# Mutational analysis of a nanobody against a bacterial LPD-containing protein

A helical phenylalanine, the first of an adjacent pair, is the most distinctive residue of this site, which is otherwise rich in acidic side chains. The target is a bacterial large polyvalent protein associated domain (LPD)-containing protein, possibly a single domain of it. Every structure and binding outcome here comes from prediction, and none from measurement.

Target sequence: MENNIVLSIRTKRRPDEVWYCREFWTGDSRDGLFLNGDGYHYFEMLGDGVVQKAFEYYENDEGEEKVTPTPELIGINWFEFFGFEDEELLENVLEHEFSYVEQLVKKS

Starting nanobody: QVQLQESGGGLVQAGGSLRLSCAASGNTRIINVMGWYRQAPGKEREFVAAINRNGLTIYADSVKGRFTISRDNAKNTVYLQMNSLKPEDTAVYYCASYGKGYWGQGTQVTVSS

Numbering is sequential along each chain, rather than by an antibody scheme. Initially, binder Val33, Asn52, Leu56 and Ile58 surround that phenylalanine, target Phe81. Binder Tyr98 lies against the neighboring Phe82, while framework Glu44 and Arg45 meet the target loop around Arg30. All mutations are in the binder, and each variant is compared with the parent sequence, the best design up to that point.

(1) Asn52His is predicted to weaken binding sharply. In CDR2, Asn52 rests on target Phe81 and hydrogen-bonds to its backbone. The bulkier histidine may not fit that geometry, but the variant has no reliable pose from which to judge.

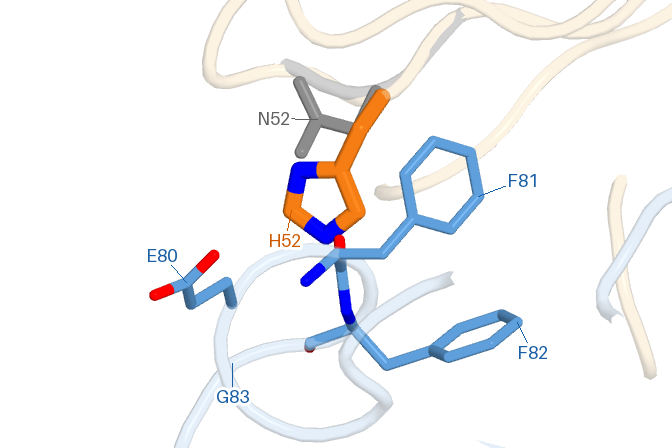
Asn52His laid onto the parent pose near target Phe81 and Phe82, with the old side chain gray, the new one orange and target residues blue. Here and below, any dashes link polar atoms that lie close in one sampled model; the description keeps to bonds found in a majority of the models.

(2) Asn32Tyr gives a predicted gain and enters the parent sequence. This CDR1 position trades a hydrogen bond to the target Phe82 backbone for packing against Phe82 and Gly83, while binder Arg29 takes up a bond to that backbone. The added nonpolar contact plausibly helps outweigh the loss of CDR3 backbone bonds to target Thr26.

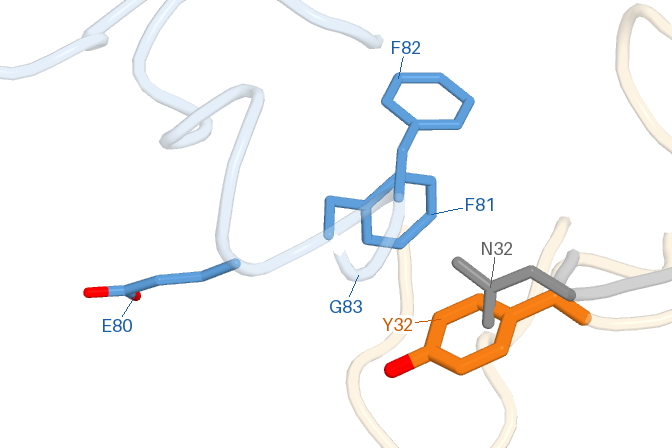
Asn32Tyr beside target Phe82 and Gly83.

(3) With Tyr98Phe + Lys100Arg, the modelled interaction gets much weaker. Both positions are in CDR3. Arginine preserves the salt bridge to target Glu23, and phenylalanine still contacts target Leu73 and Phe82 but cannot hydrogen-bond to Glu72. The missing hydroxyl is a suspect, although this pair does not isolate it.

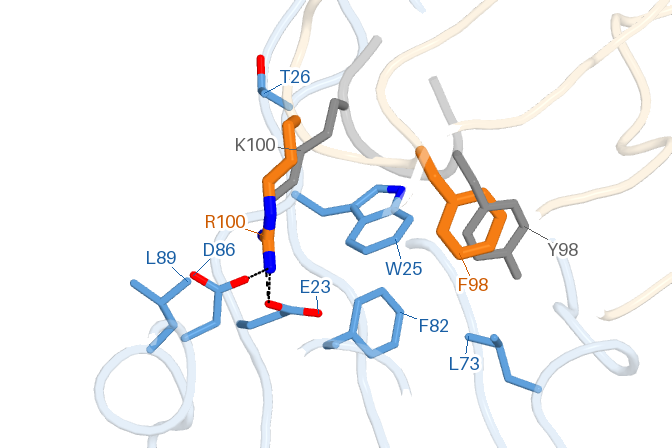
Tyr98Phe + Lys100Arg with target Glu23, Leu73 and Phe82.

(4) Tyr98Phe alone produces a large predicted loss. The ring retains nonpolar contacts, but the pose shifts, binder Tyr37 takes over the bond to target Glu72, and binder Arg29 leaves target Phe82 and Phe84. The tyrosine hydroxyl appears to help hold the binder in position.

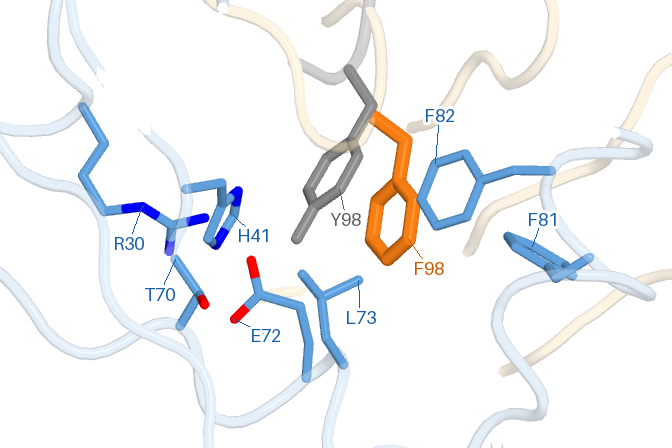
Tyr98Phe among target Glu72, Leu73, Phe81 and Phe82.

(5) Tyr98Leu is also predicted to be very harmful. Leucine cannot hydrogen-bond to target Glu72, loses Leu73 and only grazes Phe82 in a displaced pose. Hydrophobicity alone seems insufficient here.

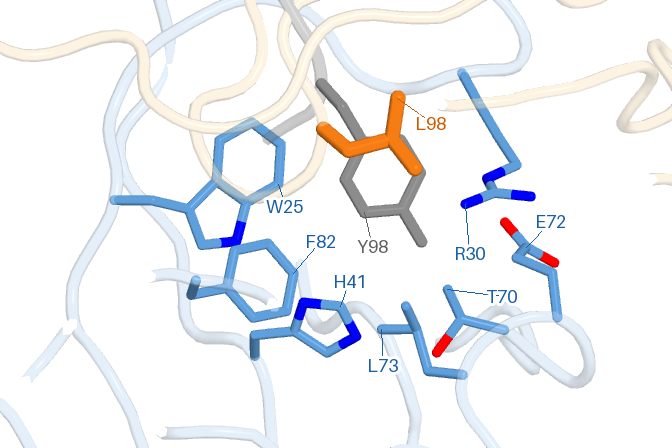
Tyr98Leu near target Glu72, Leu73 and Phe82.

(6) Tyr32Val is predicted to weaken binding. Valine keeps contact with target Phe82 but not Gly83, and binder Arg29 loses its hold on target Phe82 and Phe84. A short, branched side chain probably lacks the reach for this surface.

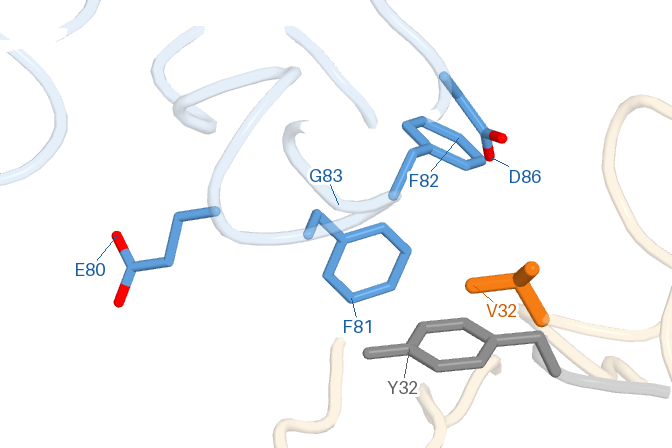
Tyr32Val beside target Phe82 and Gly83.

(7) Gly99Pro brings a predicted loss. The CDR3 glycine only brushes target Trp25, and proline makes similarly marginal contact with Phe84. Binder Arg29 and Tyr37 lose their contacts, perhaps because proline restricts the loop backbone and alters how the binder sits.

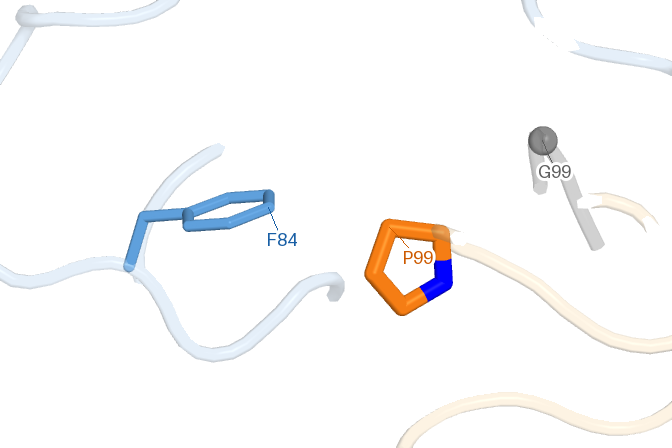
Gly99Pro near target Phe84, with the parent laid onto the variant's pose.

(8) Arg29Pro + Asn52Arg is predicted to weaken binding greatly, and no dependable pose emerges. In the parent, CDR1 Arg29 hydrogen-bonds to the target Phe82 backbone, and Asn52 to the backbone of Glu80 and Phi81's carbonyl region. Both partners are replaced at once, so neither mutation can be blamed individually.

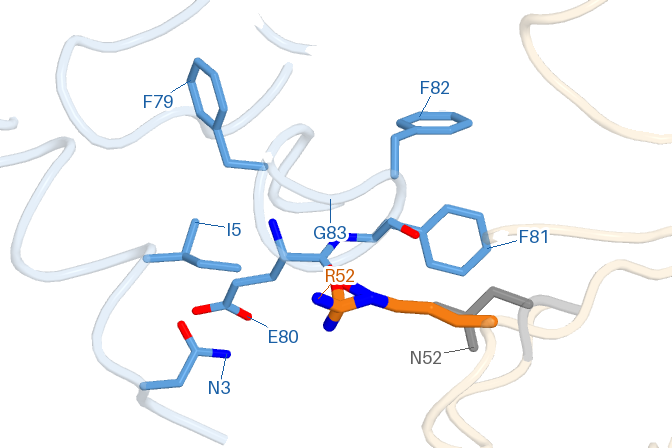
Asn52Arg near target Glu80, Phe81 and Phe82.

(9) The modelled interaction gets weaker with Tyr98Asn. The short amide keeps none of tyrosine's contacts with target Glu72, Leu73 and Phe82, and the binder moves. Binder Lys100 gains contact with target Trp25 and a salt bridge to Glu56, which may explain why the loss is smaller than with phenylalanine or leucine.

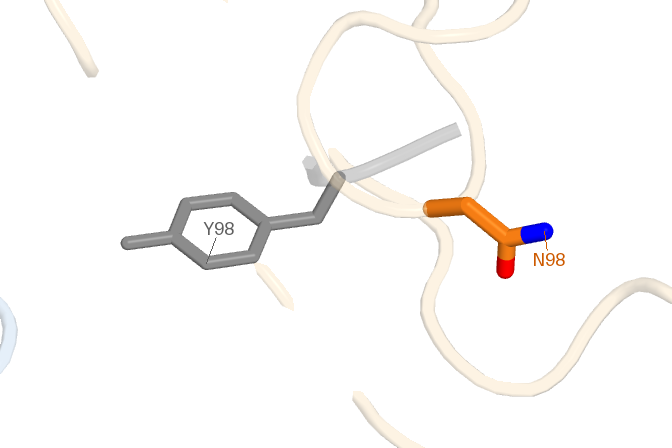
Tyr98Asn, with the parent laid onto the variant's pose.

(10) Leu56Phe + Gly99Leu is predicted to be harmful. CDR2 position 56 stays against target Phe81 and Leu99 gains contact with Phe82, but binder Asn52 loses its bond to the target Glu80 backbone. The extra bulk may disturb that bond, though the two mutations cannot be separated.

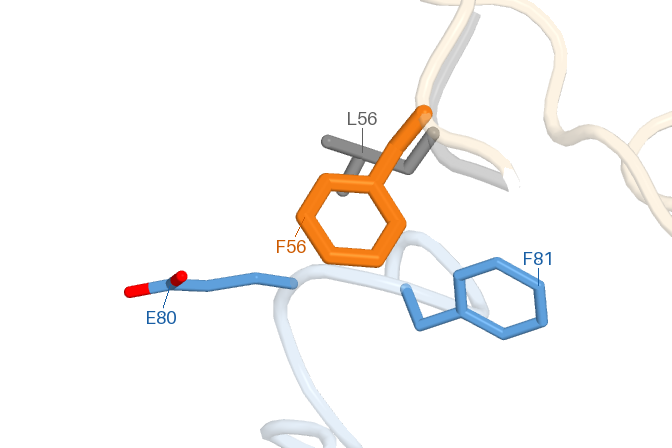
Leu56Phe beside target Glu80 and Phe81.

(11) Gly99Arg + Lys100Arg is predicted to strengthen binding, and both mutations are carried forward. Unlike glycine, Arg99 forms salt bridges with target Glu23 and Asp86 and lies against Trp25 and Phe82. Position 100 exchanges its Glu23 salt bridge for one with target Glu56, hydrogen-bonds to the Asp28 backbone and contacts Trp25, despite approaching the like-charged Arg30. Long cationic side chains plausibly suit this acidic, aromatic surface, but the credit belongs to the pair.

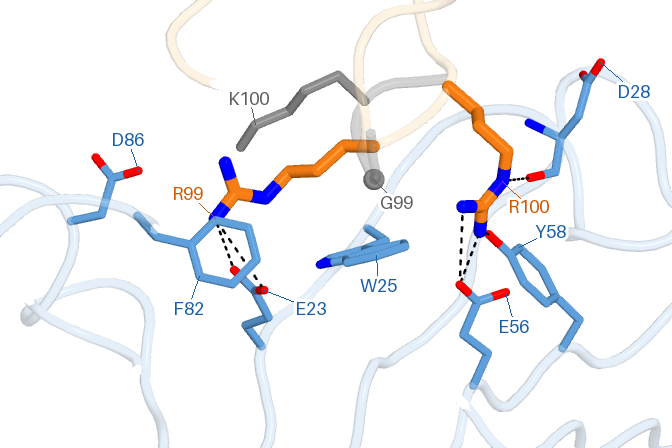
Gly99Arg + Lys100Arg among target Glu23, Trp25, Asp28, Glu56 and Asp86.

(12) In the new parent, Tyr98Leu again causes a large predicted loss. Tyrosine now hydrogen-bonds to both target Arg30 and Glu72, whereas leucine scarcely reaches Leu73 and the pose shifts. The added arginines apparently cannot replace this anchor.

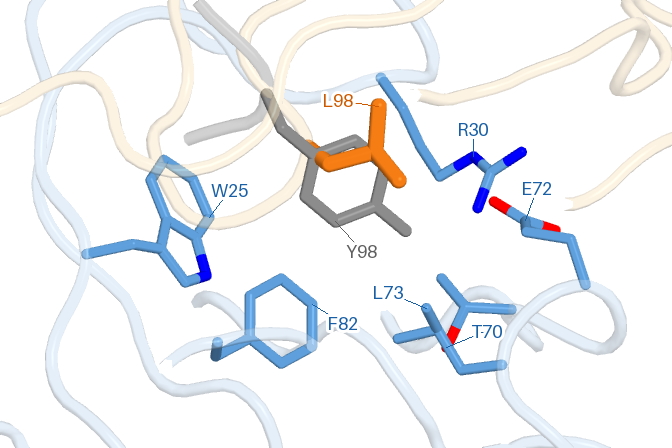
Tyr98Leu near target Arg30, Glu72, Leu73 and Phe82.

(13) Arg100Tyr makes the modelled interaction far weaker. The Glu56 salt bridge, Asp28 backbone bond and Trp25 packing all disappear, leaving a glancing contact with target Thr26. Binder Arg45 also loses bonds to the nearby target loop. Positive charge and flexible reach probably both matter at position 100.

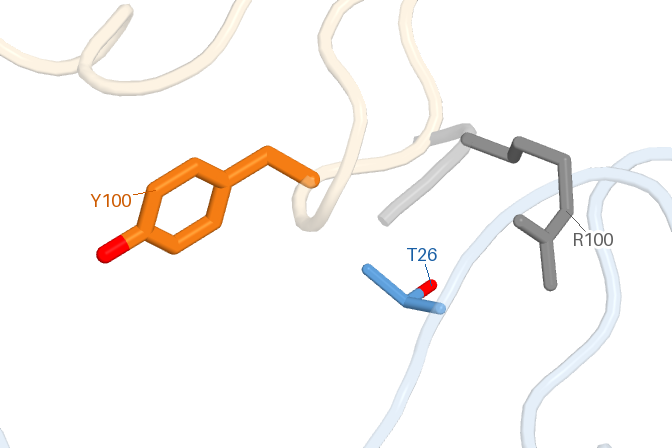
Arg100Tyr near target Thr26, with the parent laid onto the variant's pose.

(14) Leu56Trp yields a predicted loss. Tryptophan retains leucine's contacts with target Glu80 and Phe81 and adds Ile76. The contacts do not explain the result, which shows that touching more of the target need not help.

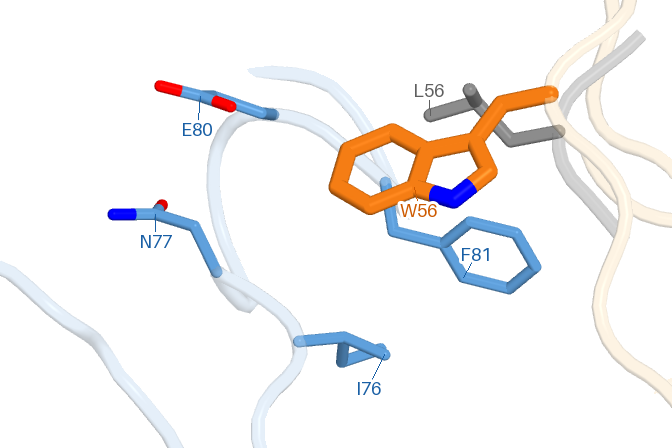
Leu56Trp beside target Ile76, Glu80 and Phe81.

(15) Ala50Tyr is predicted to weaken binding. The CDR2 alanine hardly touches target Phe81, while tyrosine packs against it. Binder Arg29 gains salt bridges to target Asp86 and Glu88, but binder Arg45 loses its bonds to the backbone of target Ser29, Arg30 and Asp31. The large ring may nudge the framework away from that loop.

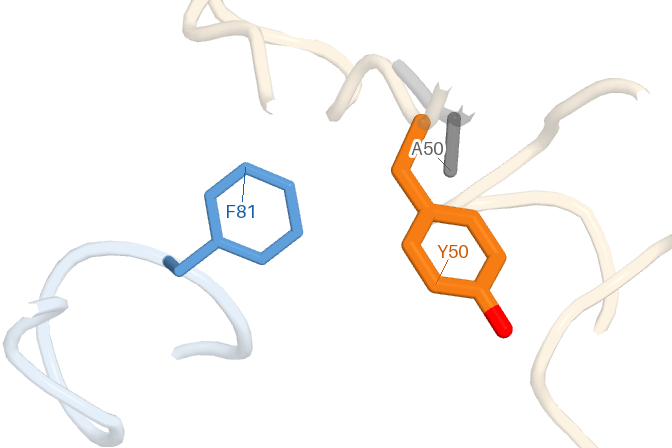
Ala50Tyr beside target Phe81.

(16) Ile58Val is predicted to be helpful and joins the parent sequence. Though one carbon smaller, this CDR2 residue still contacts target Glu72, Ile76 and Phe81. Binder Glu44 gains contact with target Leu33, and binder Arg45 loses its salt bridge to target Asp28. Relief of crowding is possible, but the contacts offer no clear explanation.

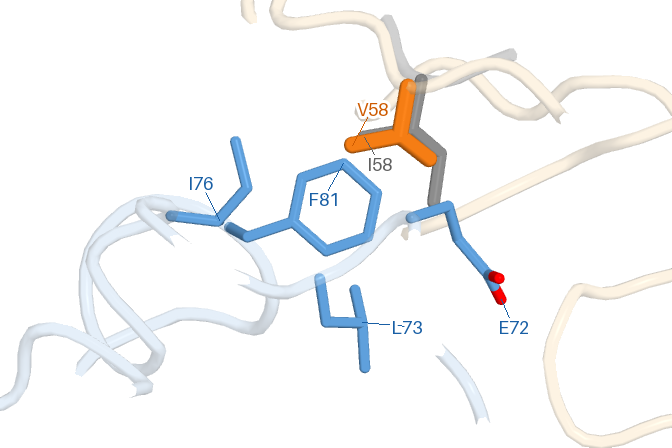
Ile58Val among target Glu72, Ile76 and Phe81.

(17) Tyr32Gln + Tyr98Phe leads to a large predicted loss. Gln32 replaces packing on target Phe81, Phe82 and Gly83 with a hydrogen bond to Glu85. Phe98 lacks the bonds to target Arg30 and Glu72 and only skims Phe82 as the pose shifts. The earlier variants cast suspicion on position 98.

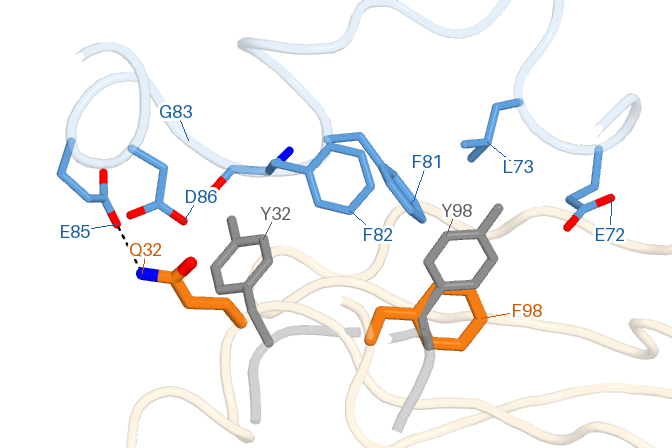
Tyr32Gln + Tyr98Phe with target Glu72, Phe82 and Glu85.

(18) Tyr32Gln alone is predicted to be harmless, with no clear gain, and the parent sequence keeps tyrosine. Glutamine contacts target Phe82 and hydrogen-bonds to Glu85, which may offset the lost ring packing. Position 32 therefore need not be aromatic.

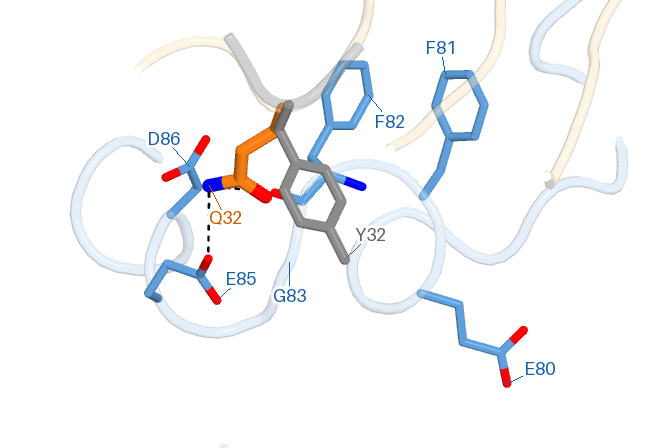
Tyr32Gln beside target Phe82 and Glu85.

(19) With Tyr98Phe alone, the modelled interaction again gets much weaker. The ring stays on target Phe82 but loses Leu73 and the hydrogen bonds to Arg30 and Glu72, and binder Arg45 loses bonds to the target loop. Removing the hydroxyl is thus enough to account for a loss like that of variant 17.

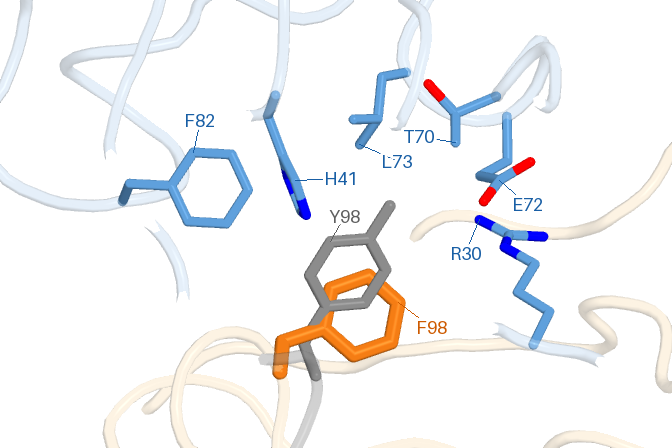
Tyr98Phe near target Arg30, Glu72, Leu73 and Phe82.

The best design is variant 16, carrying Asn32Tyr + Ile58Val + Gly99Arg + Lys100Arg. It shows a large predicted gain over the starting nanobody, and its interface is modelled with confidence.

Final sequence: QVQLQESGGGLVQAGGSLRLSCAASGNTRIIYVMGWYRQAPGKEREFVAAINRNGLTVYADSVKGRFTISRDNAKNTVYLQMNSLKPEDTAVYYCASYRRGYWGQGTQVTVSS

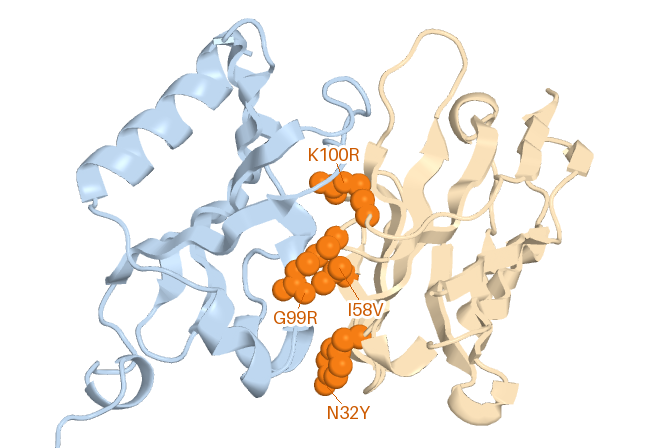
The final complex, with the target pale blue, the binder pale orange and side chains that differ from the start shown as orange spheres.

Against this target, the predictions most consistently favor tyrosine at binder position 98, with its ring on target Leu73 and Phe82 and its hydroxyl bonded to Glu72 and Arg30. They also favor arginines at binder positions 99 and 100, which flank target Trp25 and pair with Glu23, Asp86 and Glu56. Position 32 suits a side chain with reach, either tyrosine to cover target Phe82 and Gly83 or glutamine to bond with Glu85.

Around target Phe81, the predictions favor modest side chains: binder Ala50, Leu56 and Val58, with Asn52 bonding to the target backbone. They disfavor added bulk there, any tested replacement of Tyr98, valine at 32, proline at 99 and tyrosine at 100. In the final model, binder Arg45 also holds the backbone of target Ser29 to Asp31, and several predicted losses coincide with disruption of those bonds.